# A nanobody interface on a LysR-type helix-turn-helix protein

The target is a protein from Pseudomonadota that contains a LysR-type helix-turn-helix domain, and the sequence used may cover only one domain of it. The binder is a nanobody of 115 residues, numbered sequentially along the chain rather than by an antibody scheme.

Target sequence: MELRHLRYFQVLGETLNFTRAAERLHIAQPPLSRQIQQLEDELGVLLLERGRPLRLTAAGRFFYEHSNRVLEQLGKVCDNTRRIGLGHKTWLGIGFAPRPCTACCRN

Starting nanobody: QVQLVESGGGLVQAGGSLRLSCAASGFTFSSKNMYWYRQAPGKEREWVAAIAANGRSTEYADSVKGRFTISRDNAKNTVYLQMNSLKPEDTAVYYCYVDAHGDYWGQGTQVTVSA

Co-folded model of the target and the binder:
């Protein structure tokens, strides 16, 4: 399971539309669809009802909610790591800036 | 070389039943979710049903819920679509689909439901 799978599924869960999700992610729609199907294959369950409109299954809603929390926490870890590495001059005892780390979520 | 071959289509009266089969080869069938789609004349291809690799999770389009049943036999590398209580609106070419490092479609099988 790749972090890319979680990011792609997050955007798809927000848009419920493959074309809009692909545009938001700045990729073509076929690669997005393949990554979502790979995620489903790896989990051994269906995450989507692929009708019109596109909907999440119960498993899809569960994965959407919980995977979003994983991505959020990773963003906090990356932000804190950067502050520690750059803050050796400032002794930051507080103030984790709440900003997602997109570089750590790449791949 | 991935191949999907559908069979079992035909002409049937409304209220009747058909069972479609899709024989698969060229990939590890038991590790892949399998799908049925259909395309009526002048319409876009639409999703009908899906089944997880382990056969324990299935999903259906609203228009076929309660009438169609997807199943699979991993020993025979075959996915099935049992279609009951058929309606003229079910008339279409039915396609088997898999993503096996690329999109693969069968040639399709015609289902025609007469009033």
């Amino acid at each position: 399971m790749e972090l890319r799978h979680l990011r792609y599924f997050q955007v798809l869960g927000e848009t419920l539309n493959f074309t809009r999700a692909a545009e938001r992610l700045h990729i073509a729609q076929p690669p997005l669809s393949r990554q979502i199907q790979q995620l489903e294959d790896e989990l051994g369950v269906l995450l989507l009802e692929r009708g019109r409109p596109l909907r999440l299954t119960a498993a899809g809603r569960f994965f959407y909610e919980h995977s979003n929390r994983v991505l959020e926490q990773l963003g906090k870890v990356c932000d804190n790591t950067r502050r520690i590495g750059l803050g050796h001059k400032t002794w930051l005892g507080i103030g984790f800036a709440p900003r997602p780390c997109t570089a750590c979520c790449r791949n | 070389q991935v191949q999907l071959v559908e069979s079992g289509g035909g002409l049937v009266q409304a209220g009747g039943s058909l069972r479609l089969s899709c024989a698969a080869s060229g990939f590890t069938f038991s590790s892949k979710n399998m799908y049925w789609y259909r395309q009526a004349p002048g319409k876009e291809r639409e999703w009908v049903a899906a089944i997880a690799a382990n056969g324990r999770s299935t999903e259906y389009a609203d228009s076929v819920k309660g009438r169609f049943t997807i199943s699979r036999d991993n020993a025979k590398n075959t996915v099935y679509l049992q279609m009951n209580s058929l309606k003229p609106e079910d008339t279409a070419v039915y396609y088997c689909y898999v993503d096996a490092h690329g999109d693969y479609w069968g040639q399709g099988t015609q289902v025609t439901v007469s009033a």

The site on the target has a helical part, formed by R34, Q37, Q38, E40 and D41, and a loop region running from G44 to T57. The loop region offers the hydrophobic V45 and L46, the acidic E49 and the basic R50, R52 and R55. No binding measurements enter this account; every structure and effect is predicted.

In the starting model, the binder's CDR1 and CDR3 face the helix, while CDR2 and the framework cover the loop region. Each variant is made from the best design so far, the incumbent, and is compared with it.

## CDR1 and CDR2 at the junction of helix and loop

The Y35E substitution is predicted to reduce affinity for the target sharply. In CDR1, Y35 donates a hydrogen bond to target E40 and rests its ring against target R50. With glutamate there, no reliable arrangement of the complex emerges. The likely causes are the loss of the ring and the arrival of a negative charge near E40.

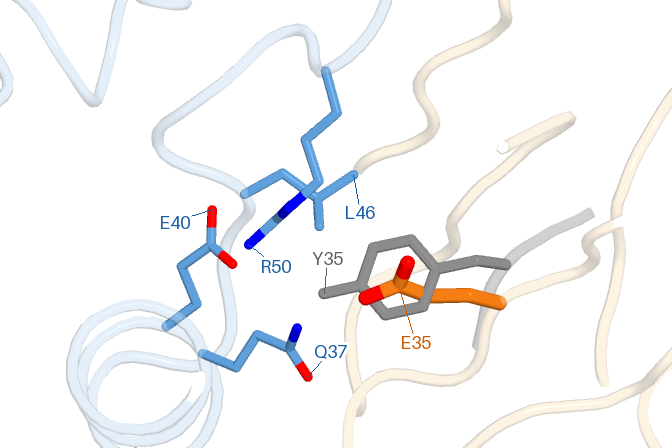
Y35E near target Q37, E40, L46 and R50, with the old side chain in gray, the new one in orange and target residues in blue. Only one of the repeated predictions is pictured each time, with dashes for its possible hydrogen bonds; the text goes by what most predictions agree on, which may be fewer bonds.

The A50L variant is expected to bind the target much worse. The methyl group of A50, in CDR2, lies against target L46, and the leucine variant cannot be placed on the target with confidence. A larger hydrophobic group might seem a natural partner for L46, but the space apparently cannot hold one.

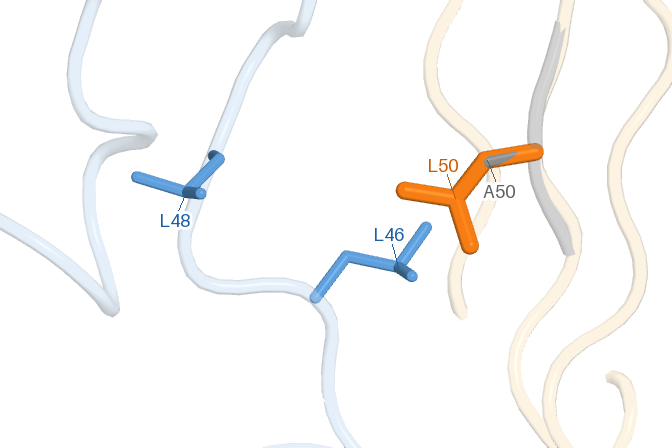
A50L laid onto the earlier design's pose, with target L46 and L48.

The E59T mutant should, by prediction, bind the target more avidly than the incumbent. In CDR2, E59 contacts target L46 and T57 but holds its carboxylate close to that of target E49. Threonine keeps the L46 contact and sits against E49 without a charge, so relief of repulsion plausibly explains the gain. E59T becomes the incumbent.

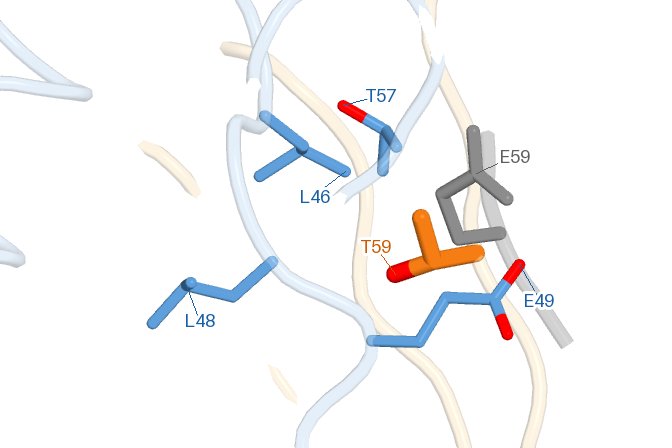
E59T with target L46, L48, E49 and T57.

Introduced into the incumbent, S57W produces a large computed loss in binding. The binder's S57, also in CDR2, forms a hydrogen bond to the backbone of target L46. The tryptophan variant has no dependable bound arrangement, which suggests that an indole is too bulky to lie so near the target's main chain.

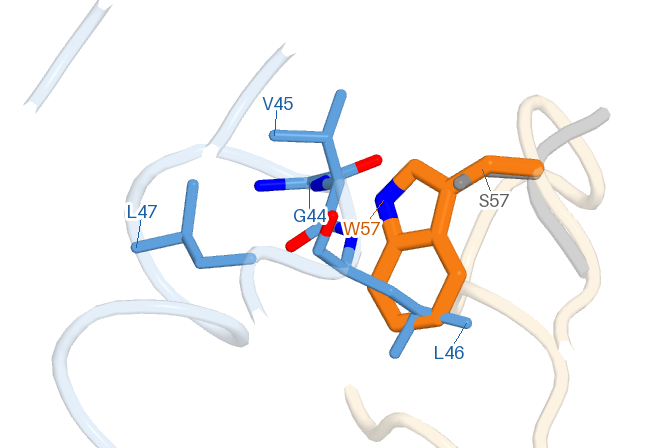
S57W superposed on the earlier design's pose, with target G44, V45, L46 and L47.

The S57T substitution reduces predicted affinity, though less severely. Threonine retains a hydroxyl, yet it only grazes target L46 and no longer bonds to its backbone. Binder N33 also loses its side-chain hydrogen bond and packing with target D41. Even one added methyl group seems enough to disturb the fit, and serine stays.

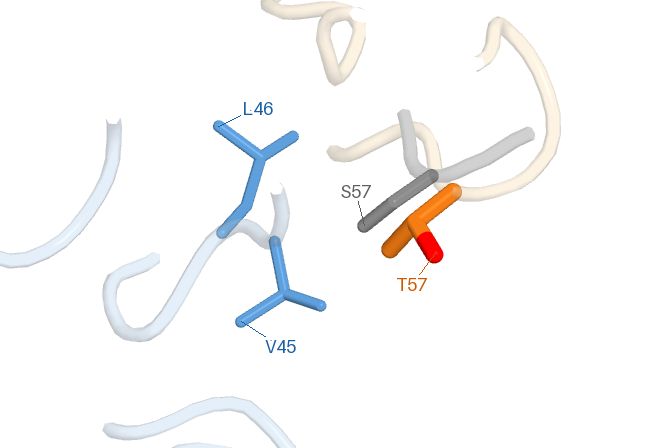
S57T beside target V45 and L46.

## The face along the helix

The Y35F variant is predicted to bind the target better. In the incumbent, Y35 lies against target Q37 and no longer makes the hydrogen bond to target E40 seen at the start. Phenylalanine keeps the Q37 contact and adds one with target R50. Read alongside Y35E, this suggests that the position needs its aromatic ring and can spare the hydroxyl. The incumbent is now Y35F/E59T.

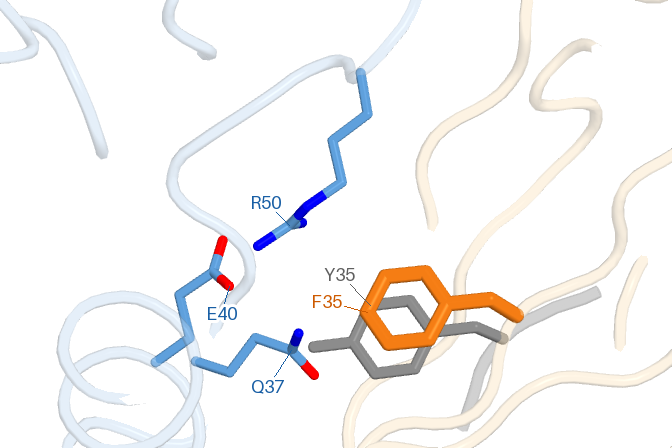
Y35F among target Q37, E40 and R50.

The D99N mutant is expected to bind more avidly than the incumbent. In CDR3, D99 contacts target R34 without forming a salt bridge. Asparagine keeps that contact, reaches target Q37 and hydrogen-bonds to the R34 backbone, probably because its amide can donate a hydrogen where a carboxylate cannot. Elsewhere, binder D103 gains packing and a salt bridge with R34, while binder S57 loses its contact with target V45 and its bond to the L46 backbone. The mutation is carried forward, giving Y35F/E59T/D99N.

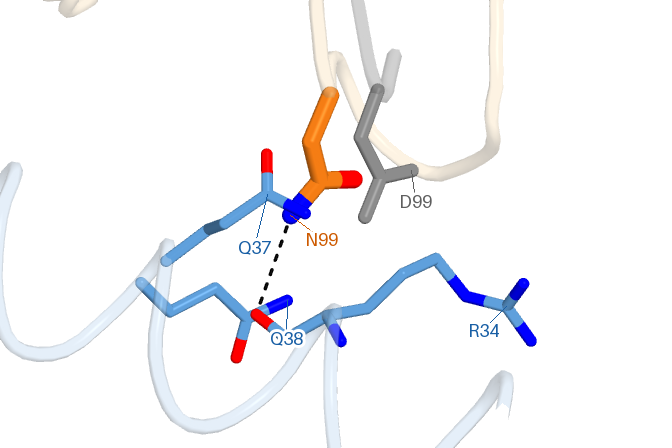
D99N with target R34, Q37 and Q38.

In this background, N99T produces a predicted loss in binding. Threonine still touches target Q37 but gives up both the backbone hydrogen bond and the packing with target R34, and binder Y97 loses its packing against Q37. The shorter, branched side chain appears unable to reach as the amide does.

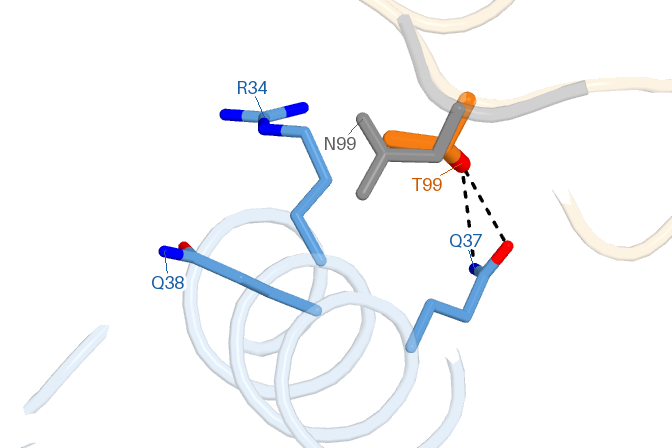
N99T with target R34, Q37 and Q38.

## The flanks of the site

The T59N substitution is predicted to be neutral with respect to affinity. Asparagine keeps the contact with target E49 and exchanges packing against target L46 for a hydrogen bond to the backbone of target L48. That two different uncharged residues serve equally supports the inference that the original glutamate's charge was the liability. T59 is retained.

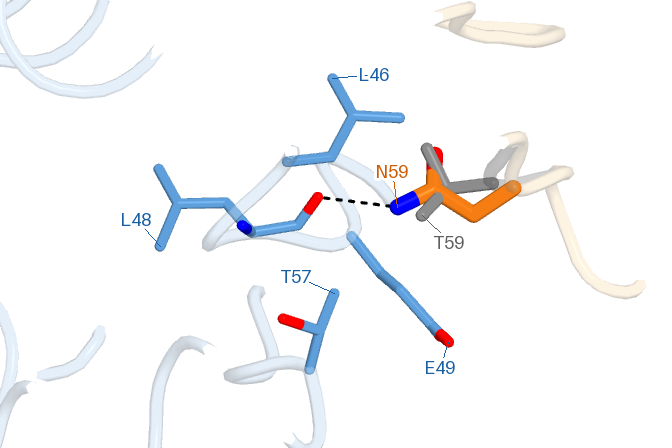
T59N with target L46, L48, E49 and T57.

The D103G variant is expected to bind about as well as the incumbent. In CDR3, D103 lies against target R34 and forms a salt bridge with it. Glycine leaves only a marginal contact, and binder F35 loses touch with target Q37. The contacts do not explain why this costs so little, although solvent-exposed ion pairs often contribute only weakly. D103 stays.

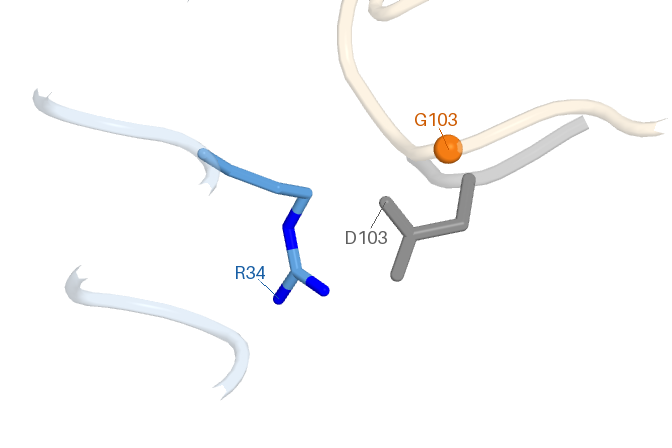
D103G next to target R34.

The S31A mutant should, in the model, bind much as the incumbent does. Serine and alanine at this CDR1 position both merely brush target D41, so the hydroxyl has no evident role in the interface. The mutation is not adopted.

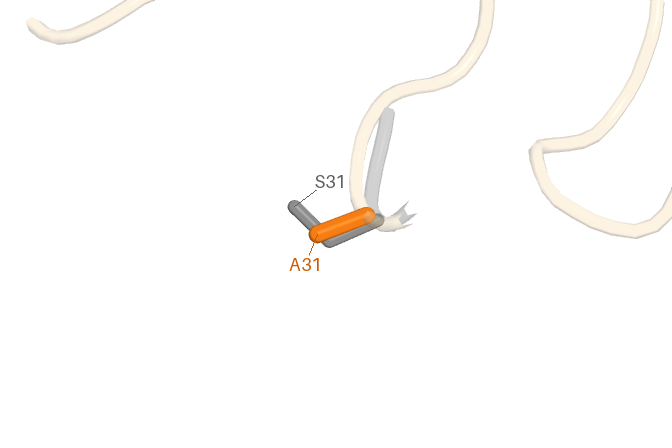
S31A, with no target residue near enough to be drawn.

## Around the helix and target L46

Introduced into the incumbent, N33K produces a computed loss in binding. In CDR1, N33 contacts target L46 and makes a backbone hydrogen bond with target D41. Lysine keeps both, adds salt bridges to target E40 and D41, lies against target Q37 and E40, and bonds to the Q37 backbone. Binder A52 also meets L46, and binder S57 regains its contacts with target V45 and L46.

Against these gains, binder K32 loses its salt bridge to D41 and binder N99 its contact with Q37. The contacts alone do not account for the result; the cost of confining and desolvating a long, charged side chain may outweigh its new interactions. N33 is kept.

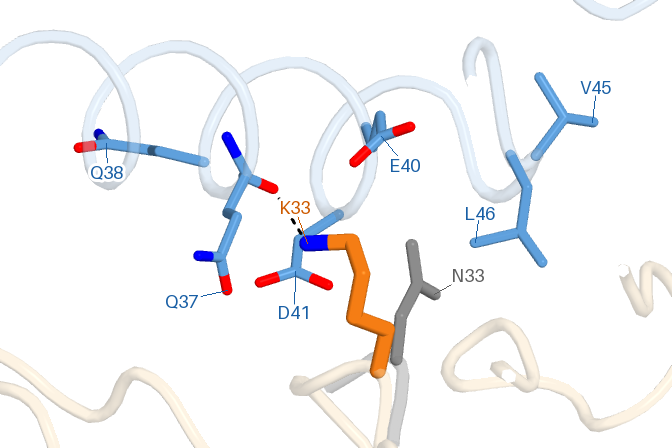
N33K among target Q37, Q38, E40, D41, V45 and L46.

The N99Y substitution reduces predicted affinity for the target. Tyrosine lies against target R34 and Q38, but lacks the asparagine's bond to the R34 backbone and its contact with target Q37. Binder F35 also loses its packing with Q37, and binder D103 its packing with R34. Aspartate, threonine and tyrosine all miss the backbone hydrogen bond, which points to it as the source of asparagine's advantage.

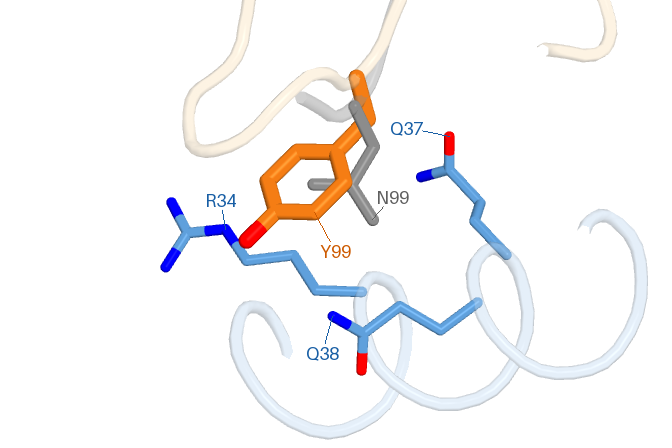
N99Y with target R34, Q37 and Q38.

The I51V variant is predicted to bind about as well as the incumbent. Binder residue 51, in CDR2, has only a glancing contact with target L46 whether it is isoleucine or valine, so removing one carbon changes little at the interface. I51 is retained.

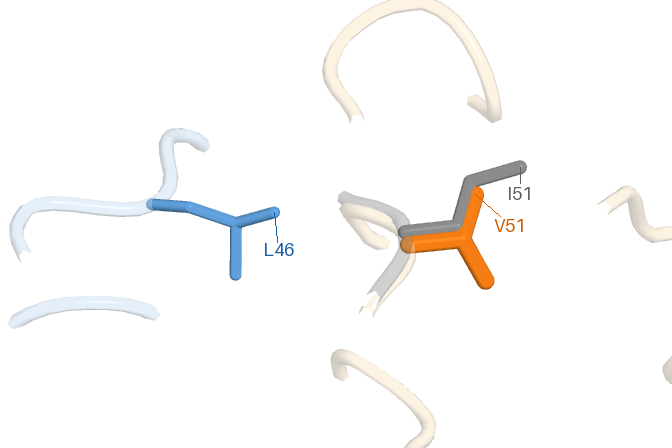
I51V near target L46.

The S31H mutant is expected to bind no more or less avidly than the incumbent. Histidine, like serine and alanine, scarcely reaches target D41. The position appears to lie too far out on the rim for these changes to matter, and serine stays.

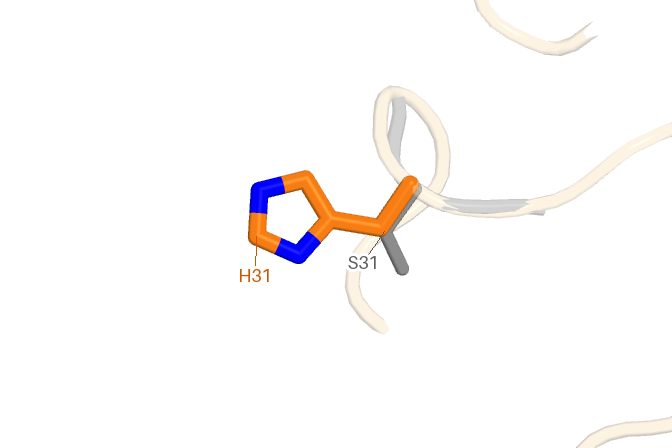
S31H, with no target residue within drawing range.

Placed in the incumbent, N33Y produces a large predicted loss in binding. Where asparagine sits by target D41 and L46, tyrosine leaves the complex without a credible bound geometry. Together with N33K, this suggests a confined space that suits a compact side chain and accepts a rigid ring even less readily than a flexible chain.

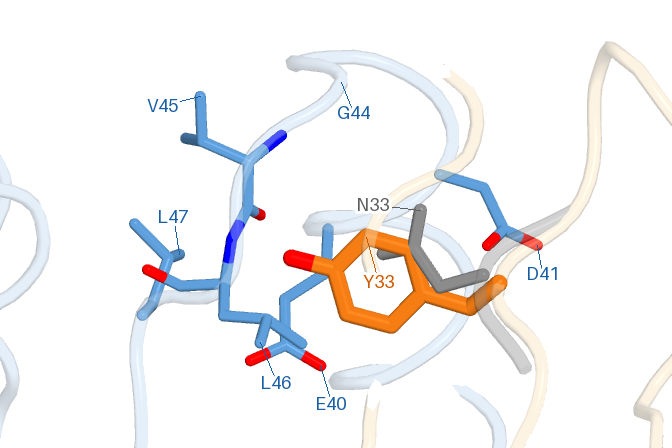
N33Y with target E40, D41, G44, V45, L46 and L47.

The S57G substitution is neutral with respect to predicted affinity. Having lost its backbone hydrogen bond when D99N entered, binder S57 now only skims target L46, and glycine does the same. Since threonine and tryptophan both fared worse in an earlier background, small size seems to matter more here than the hydroxyl. The incumbent is unchanged.

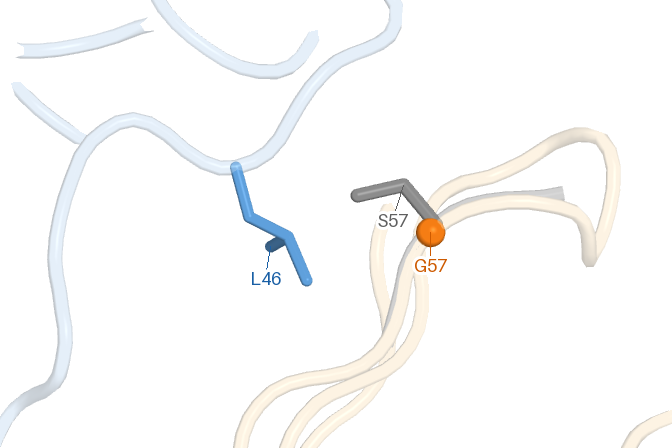
S57G beside target L46.

## The interface as a whole

The best design overall is Y35F/E59T/D99N. It is predicted to bind far better than the starting nanobody, and its interface is modelled with confidence.

Final nanobody: QVQLVESGGGLVQAGGSLRLSCAASGFTFSSKNMFWYRQAPGKEREWVAAIAANGRSTTYADSVKGRFTISRDNAKNTVYLQMNSLKPEDTAVYYCYVNAHGDYWGQGTQVTVSA

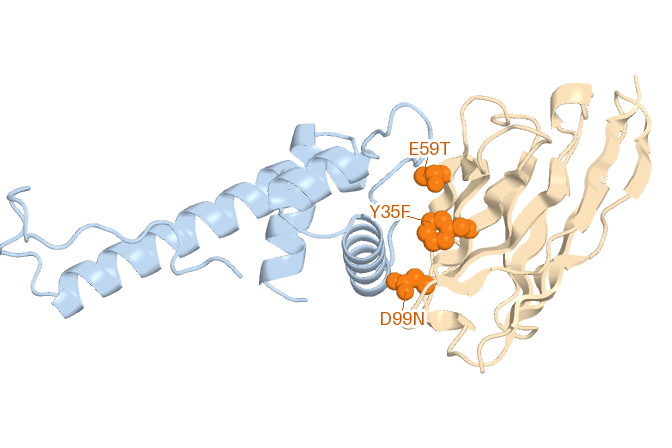
The whole final complex, with the target in pale blue, the binder in pale orange and the side chains that differ from the start as orange spheres.

Along the helix, the predictions favor an aromatic ring at binder position 35, with phenylalanine fitting between target Q37 and R50, and asparagine at 99 to bond with the backbone of target R34. Around target L46 they favor compact binder residues: asparagine at 33, alanine at 50, and serine or glycine at 57. Binder position 59, beside target E49, is best served by an uncharged polar residue such as threonine or asparagine.

Other modelled contacts are never tested by mutation, so their individual worth is unknown. Binder Y97 bonds to target Q37, and binder W47 covers target E49, R50 and G51. Binder K32, E44, D62 and K65 form salt bridges with target D41, R52, R55 and E49, respectively, although D62 and K65 each also lie near a like charge. Binder positions 31, 51 and 103 tolerate the changes tried.

The predictions argue against acidic side chains at binder positions 35, 59 and 99, and against added bulk at 33, 50, 57 and 99. Extra salt bridges do not ensure a gain, as N33K shows. On this target, the models favor uncharged, closely fitting side chains at the center of the interface.